Fitting a nanobody to the strand face of a YggU family protein

A protein surface that mixes charged and nonpolar side chains poses two problems at once. A binder must cover the nonpolar groups closely, and it must supply partners for any charges that it takes out of water. The target here, a YggU family protein from the Parcubacteria group, presented such a surface, with lysine, arginine and glutamate lying on strands alongside tyrosine and isoleucine.

The target sequence was: MYIKVEVLAGAKEESVEKTGCDSFVISVREKAEQNSANRRILELIRTEFGGRGVVVKIISGHHSPRKILSVEKPPPRRPAEEARKNPPEKRDLK

The starting nanobody was: QVQLQESGGGLVQAGGSLRLSCKASGITVSSVVITWYRQAPGKERELVALILADGKAHTVDSVKGRFTISRDNVQNTVYLEMNNLKPEDTAVYYCNADDLKGGPWYWGQGTQVTVSS

Modelled complex:
């Protein structure tokens, strides 16, 4: 699946806000000039989509405030209960 | 200045085909991301397919293998070719342009696609 993300870099606090079924606004503490901002964005989106085994890639906008990401959930690593019962903890943020 | 105009929608029976066009003026389609969205009655507008400035095309899983996005740089037009249409594909289809740099998103007015069973 594909999502569009608008990034607010250098923010005081982190946040993830879903603004549509395919869109998010993300605030990160890392500054826009830092490779760490992109890494943190990928971590936050990976968590939003269930964490372990979720693959998130930036497919466009690596150095832009707006990015397009691919999100893929591989087959479960184990047949066990999906360790999380429901959507990721951070569904809609305040 | 910037205008996007969709065309090619209509009424088609299930299993049929349509090709949508998004003709741009005031921007170059190879310098932006062009995205097709659709909105069915009572639903949120959802991403269906996109083509990057470099020409790489991406489609969502629900239409993969049925829909193809392509671009003609000479005509400054992006196409969505829709095959094996299903009633659940019924929606208004919108073309969107975004340079990813924080400028305005540009939208067409939409074209209706209705798939009857």
């Amino acid at each position: 699946m594909y999502i569009k993300v608008e990034v607010l870099a250098g923010a005081k606090e982190e946040s993830v806000e879903k603004t549509g079924c395919d869109s998010f606004v993300i605030s990160v503490r890392e500054k826009a000039e830092q490779n760490s901002a992109n890494r943190r964005i990928l971590e936050l989106i990976r968590t939003e989509f269930g964490g372990r085994g979720v693959v998130v890639k930036i497919i466009s906008g690596h150095h832009s405030p707006r990015k397009i990401l691919s999100v893929e959930k591989p087959p479960p690593r184990r047949p066990a209960e999906e360790a999380r019962k429901n959507p990721p903890e951070k569904r809609d943020l305040k | 200045q910037v205008q996007l105009q969709e065309s090619g929608g209509g009424l088609v029976q299930a299993g049929g085909s349509l090709r949508l066009s998004c003709k741009a003026s005031g921007i170059t389609v190879s310098s932006v991301v062009i995205t097709w969205y659709r909105q069915a009655p009572g639903k949120e507008r959802e991403l269906v397919a996109l083509i990057l400035a470099d020409g790489k095309a991406h489609t969502v899983d629900s239409v993969k293998g049925r829909f193809t996005i392509s671009r003609d740089n000479v005509q400054n037009t992006v196409y969505l070719e829709m095959n094996n249409l299903k009633p659940e594909d019924t929606a208004v289809y919108y073309c969107n342009a975004d340079d990813l740099k924080g400028g305005p998103w540009y939208w067409g007015q939409g074209t209706q696609v209705t798939v009857s069973s």

Binding was never measured; every structure and effect described here was computed by structure prediction. Residues are numbered sequentially along each chain, without an antibody numbering scheme. Each mutant was made from, and compared with, the best design so far, called the template.

In the starting complex, the nanobody's Val33, Leu50 and Leu100 gathered around target Ile68. Its Thr35, Tyr37 and Asn96 formed hydrogen bonds to target Lys4, while its Asp98 paired with target Arg66.

The first mutant carried serine in place of Asp98 and histidine in place of Leu100, both in CDR3, and the predicted loss was large. The aspartate had formed a salt bridge with target Arg66. The leucine had rested against target Ser60, Arg66 and Ile68, with a hydrogen bond between its backbone and that of Arg66. No reliable binding arrangement emerged, and the effects of the two mutations could not be separated.

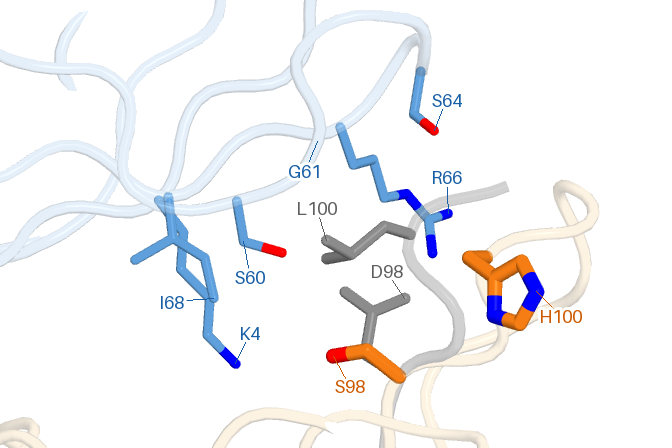
Ser98 and His100 are laid onto the template's pose near target Lys4, Ser60, Arg66 and Ile68, with old side chains gray, new ones orange and target residues blue. The close-ups each come from a single predicted structure, whose polar contacts are dashed; the description keeps to bonds found in a majority of the models.

Serine in place of Leu50, in CDR2, was predicted to diminish binding greatly. The leucine had lain against target Ile68, whereas the mutant could not be placed on the target with confidence. A small hydroxyl side chain was probably poor cover for this nonpolar patch.

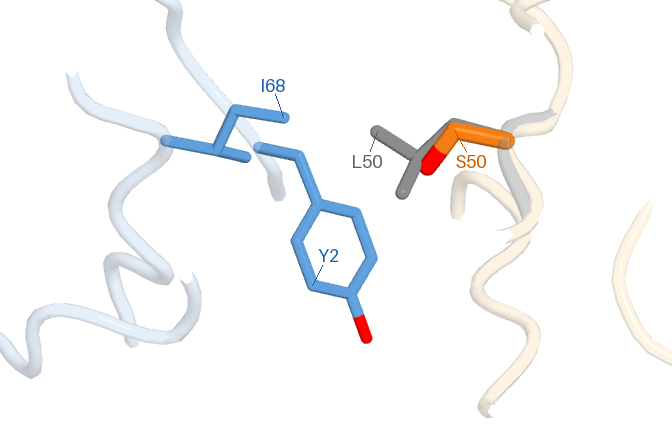
Serine in place of Leu50 is overlaid on the template's pose beside target Tyr2 and Ile68.

With alanine in place of Gly102 and arginine in place of Gly103, both in CDR3, the predicted effect was positive. Gly102 had grazed target Pro65 and Arg66, and Ala102 made no lasting contact. Arg103 gave up the glycine's backbone hydrogen bond to target Arg66 and just reached target Glu6. Elsewhere, nanobody Tyr37 gained a hydrogen bond to target Asp22 and nanobody Leu50 met target Tyr2, although other framework bonds to target Cys21 and Asp22 lapsed. Charge attraction or a less flexible loop may have helped, but neither mutation was tested alone. Both entered the template.

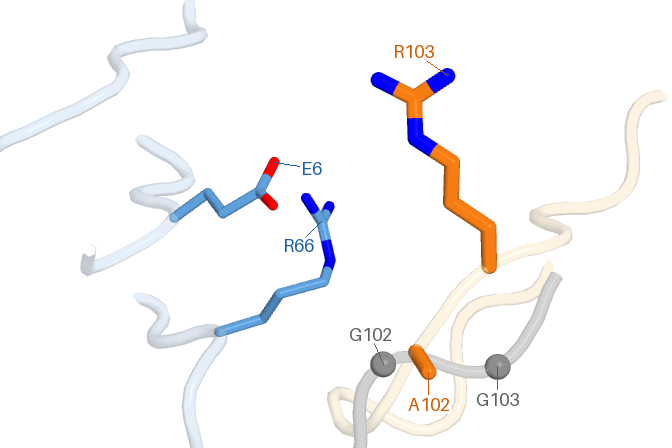
Ala102 and Arg103 replace the glycines, with target Glu6 and Arg66 drawn.

Glutamine in place of Trp105, in CDR3, gave a predicted gain and was kept. The tryptophan had by then been leaning on target Arg66, while the glutamine formed a hydrogen bond to target Lys4. The framework bonds to target Cys21 and Asp22 returned, as nanobody Thr35 and Tyr37 lost their hydrogen bonds. An amide may have suited these charged surroundings better than a bulky ring, though so many exchanges left the cause uncertain.

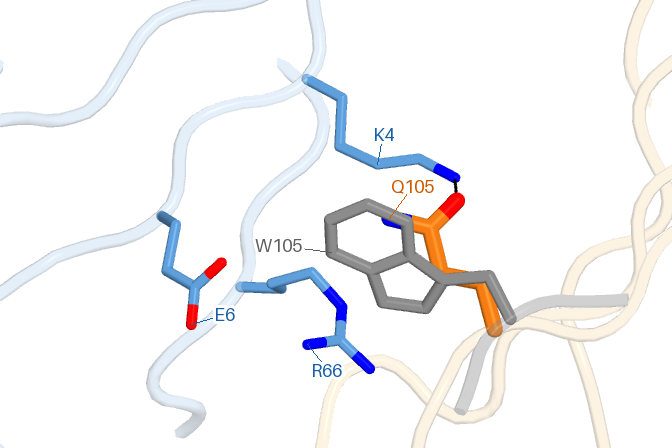
Glutamine in place of Trp105 appears with target Lys4, Glu6 and Arg66.

Histidine in place of Asp99, in CDR3, left predicted binding about the same, and the template stood. The aspartate had only brushed target Arg66, and the histidine found no steady partner, so this negative charge seemed to contribute little.

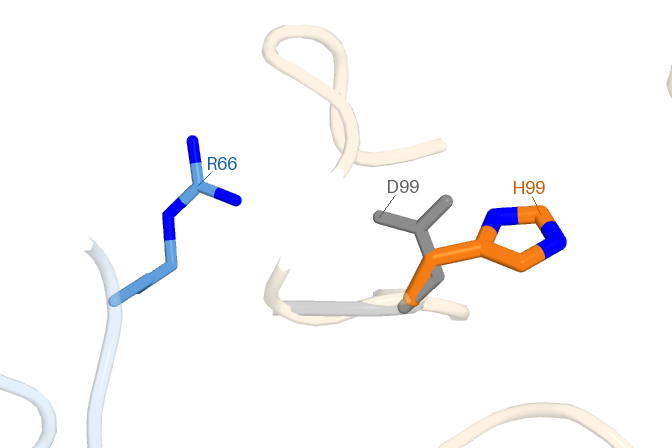
Histidine in place of Asp99 is shown near target Arg66.

Lysine in place of Pro104, in CDR3, was predicted to boost binding and was carried forward. Direct contacts did not explain this, since the proline had scarcely reached target Arg66 and the lysine held on to nothing. However, nanobody Thr35 and Tyr37 recovered their hydrogen bonds to target Lys4, and Tyr37 its bond to target Asp22, while nanobody Glu44 and Leu47 released target Cys21 and Asp22. Removing the proline's backbone constraint may have let the nanobody settle differently.

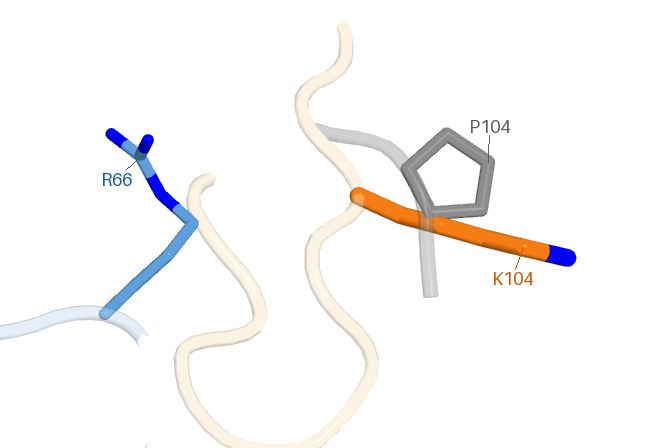
Lysine in place of Pro104 is drawn with target Arg66.

Predicted affinity was lower with glutamate in place of Asp98. In this template the aspartate bridged both target Lys4 and Arg66, and glutamate preserved those salt bridges while also pressing against Arg66. Yet nanobody Arg103 lost a hydrogen bond that it now made to the backbone of target Val7, and nanobody Gln105 lost its contact with target Arg66. The extra methylene group apparently disturbed its neighbors, even with the charge conserved.

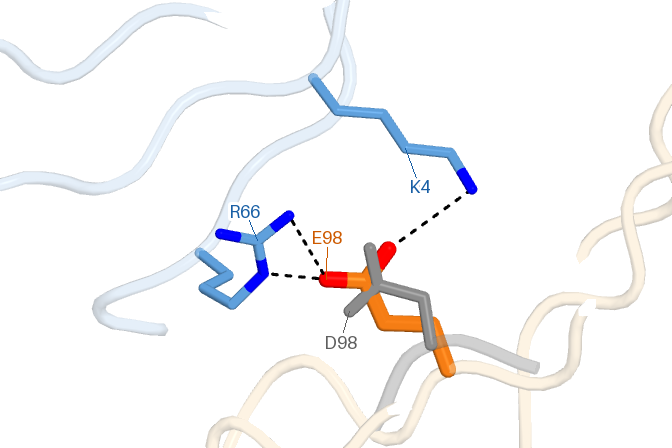
Glutamate in place of Asp98 is shown with target Lys4 and Arg66.

A mutant with isoleucine in place of Val33 in CDR1 and phenylalanine in place of Leu50 in CDR2 was far inferior by the score. Position 33 still touched target Ile68, and position 50 extended its reach from target Tyr2 to Ile59 and Ile68 as well. Meanwhile nanobody Leu100 lost target Ser60 and Ile68, together with its backbone bond to Arg66. Added bulk from either mutation, or both, may have crowded that leucine out.

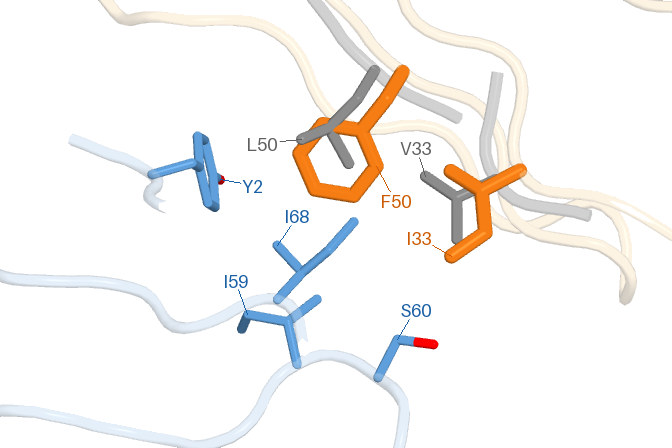
Ile33 and Phe50 replace valine and leucine beside target Tyr2, Ile59, Ser60 and Ile68.

Alanine in place of Asp98, combined with tyrosine in place of Arg103, brought a large predicted loss. The aspartate had paired with target Lys4 and Arg66. The arginine had paired with target Glu6, bonded to the Val7 backbone and lain along Pro65 and Arg66. With both charges removed, no convincing complex was found, which suggested that at least one of these residues was important.

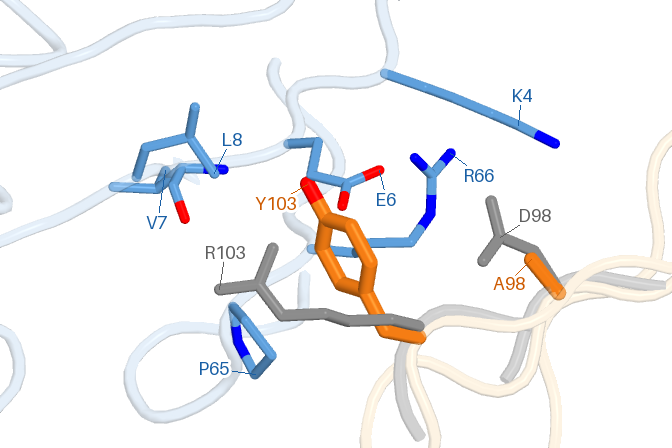
Ala98 and Tyr103 are laid onto the template's pose near target Lys4, Glu6, Val7, Pro65 and Arg66.

For isoleucine in place of Leu100, the predicted effect was strongly negative. The isomer still touched target Arg66 and Ile68, but lost Ser60 and the backbone bond to Arg66. Nanobody Leu52 also left target Ser60, and nanobody Arg103 left target Val7 and Arg66. Branching nearer the backbone probably altered the seating of the loop, despite the similar hydrophobicity.

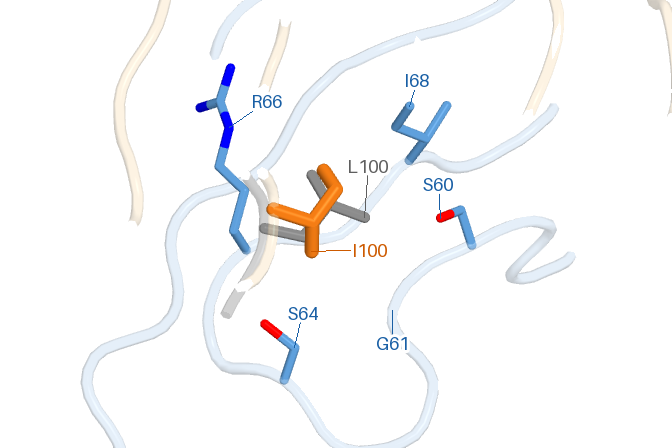
Isoleucine in place of Leu100 appears among target Ser60, Arg66 and Ile68.

Phenylalanine in place of Leu100 made predicted affinity much lower. The ring kept the leucine's packing partners and added target Gly61 and Lys67, but the backbone bond to target Arg66 disappeared. Nanobody Arg103 and Gln105 also came away from that arginine. Touching more of the target did not appear to compensate for a disturbed loop.

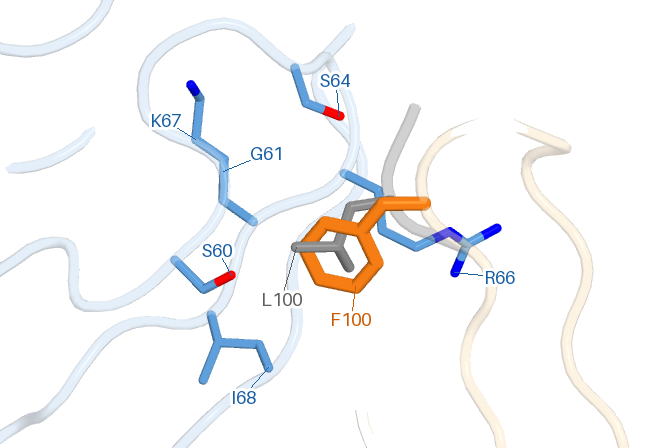
Phenylalanine in place of Leu100 is drawn with target Ser60, Gly61, Arg66, Lys67 and Ile68.

Tyrosine in place of His58, in CDR2, was about level with the template by the score and was not adopted. Both rings lay against target Tyr2 and Ile59, but only histidine formed a hydrogen bond to Tyr2. The packing may therefore have mattered more than the bond.

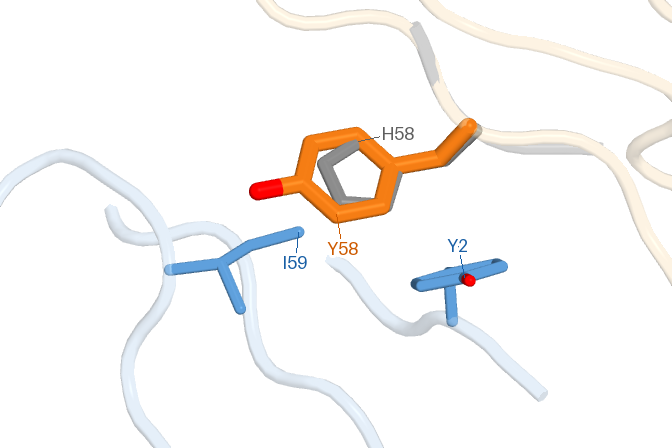
Tyrosine in place of His58 is shown beside target Tyr2 and Ile59.

Aspartate in place of Leu100 was predicted to diminish binding sharply. The nanobody took up a different pose, in which the aspartate touched target His62 and made none of the leucine's contacts. A carboxylate is costly to strip of water and was probably ill suited to the space beside target Ile68.

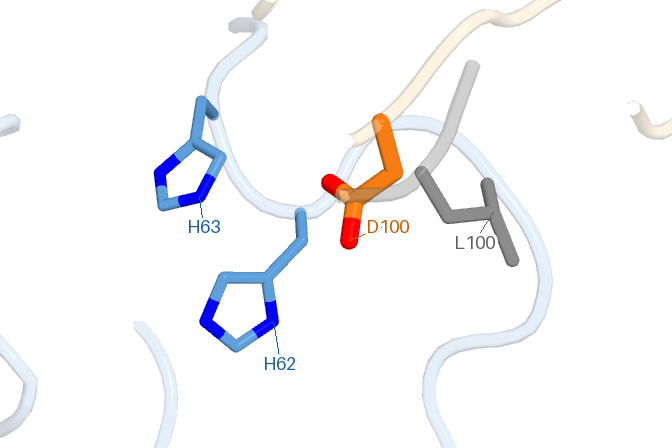
Aspartate in place of Leu100 appears near target His62 and His63, with the template laid onto the mutant's pose.

Threonine in place of Ser31 in CDR1, together with alanine in place of Lys101 in CDR3, had an essentially neutral predicted effect. Position 31 had no stable contact before or after, and position 101 only skimmed target Ser64 and Pro65 with either side chain. Both seemed peripheral, and neither mutation was retained.

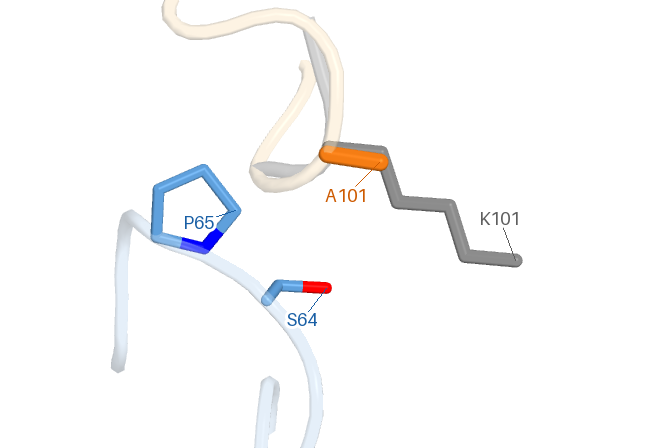
Alanine in place of Lys101 is drawn with target Ser64 and Pro65.

Predicted affinity hardly moved with methionine in place of Ile34, in CDR1, so the isoleucine stayed. Neither side chain engaged the target steadily. Nanobody Tyr37 lost its hold on target Asp22, and nanobody Arg103 its packing against target Arg66, suggesting that these contacts could be spared.

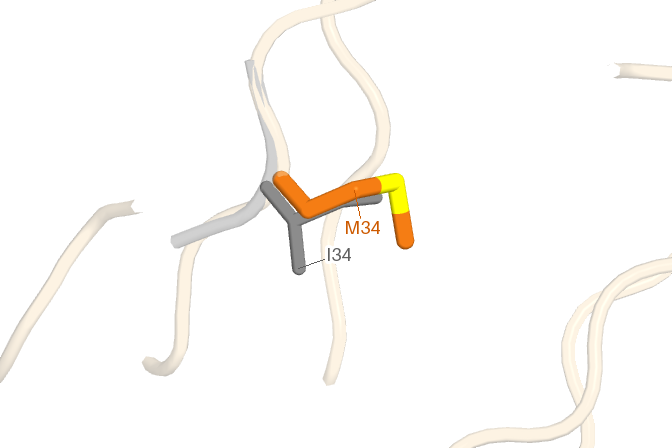
Methionine in place of Ile34 is shown with no target residue near enough to draw.

Tyrosine in place of Leu52 and tryptophan in place of His58, both in CDR2, produced a large predicted loss. The nanobody changed pose. Position 52 moved from target Ile59 and Ser60 to Arg66 and Ile68, while position 58 lost its hydrogen bond to target Tyr2 and spread onto Ser60 and Ile68. The original arrangement perhaps lacked room for one or both larger side chains.

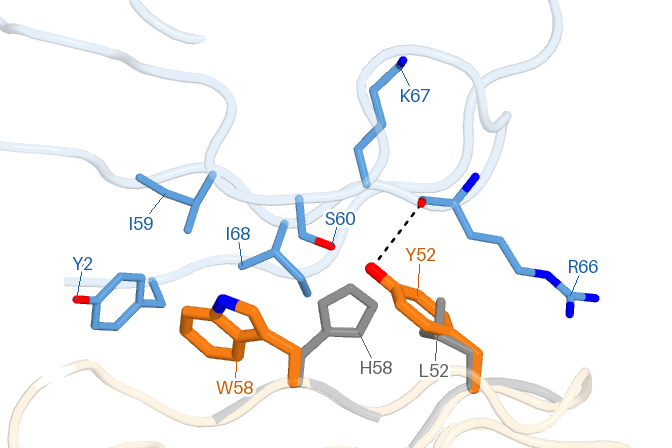
Tyr52 and Trp58 appear with target Tyr2, Ile59, Ser60, Arg66 and Ile68, with the template laid onto the mutant's pose.

With leucine in place of Thr35 in CDR1 and aspartate in place of Thr59 in CDR2, predicted binding was about unchanged, and the template was kept. Position 35 exchanged its hydrogen bond to target Lys4 for packing against it, and nanobody Gln105 supplied a bond to that lysine, possibly in compensation. Position 59 remained at the fringe of target Tyr2.

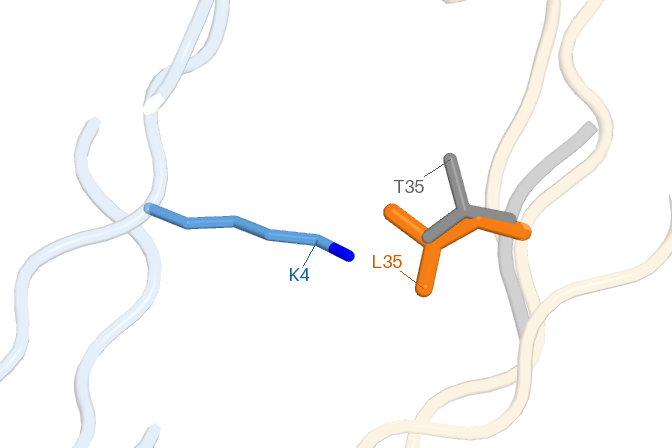
Leucine in place of Thr35 is shown beside target Lys4.

Lysine in place of Arg103 was roughly equivalent by the score and was not taken up. It lost the hydrogen bond to the backbone of target Val7, but kept the salt bridge to Glu6 and the packing against Pro65 and Arg66. A long, positively charged side chain seemed sufficient.

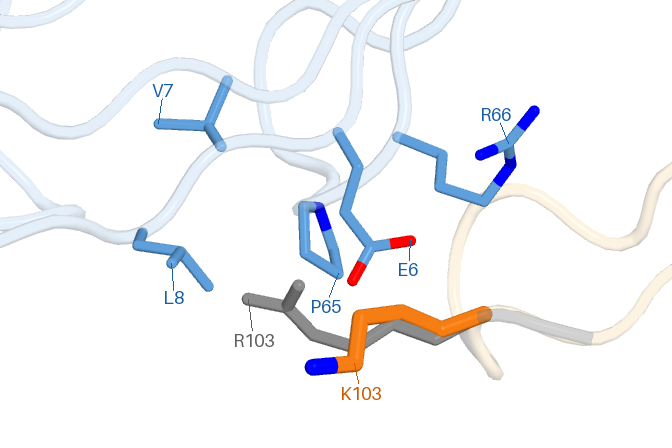
Lysine in place of Arg103 appears with target Glu6, Val7, Pro65 and Arg66.

The best design was thus the template carrying Ala102, Arg103, Lys104 and Gln105. It was far superior to the starting nanobody by the score, and its interface was predicted with confidence.

Its sequence was: QVQLQESGGGLVQAGGSLRLSCKASGITVSSVVITWYRQAPGKERELVALILADGKAHTVDSVKGRFTISRDNVQNTVYLEMNNLKPEDTAVYYCNADDLKARKQYWGQGTQVTVSS

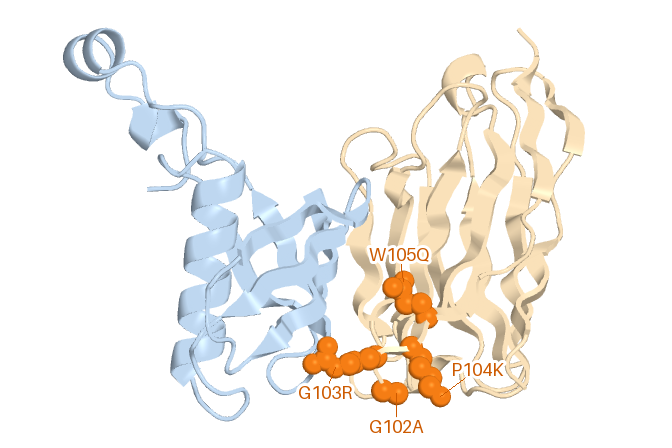
The whole final complex shows the target in pale blue and the nanobody in pale orange, with side chains that differ from the start as orange spheres.

The predictions favored a binder that met the target's nonpolar patch with side chains of closely matched size. Leucine was preferred at nanobody position 100, where it covered target Ile68 and bonded backbone to backbone with target Arg66; isoleucine, phenylalanine and aspartate each lost that bond and brought large predicted losses. Nanobody Val33, Leu50 and Leu52, with histidine or tyrosine at 58, completed the cover over target Tyr2, Ile59, Ser60 and Ile68.

For the charged part of the site, the predictions favored a short acid at nanobody position 98 for target Lys4 and Arg66, hydrogen bond partners such as nanobody Tyr37 and Asn96 around that lysine, and arginine or lysine at 103 for target Glu6. The room for predicted gains lay in CDR3 positions 102 to 105, where the original glycine pair, proline and tryptophan were all replaced. The changes to avoid were replacing Leu100, lengthening Asp98, stripping the charges from 98 and 103 together, reducing Leu50 to serine, and enlarging the pairs at 33 and 50 or at 52 and 58.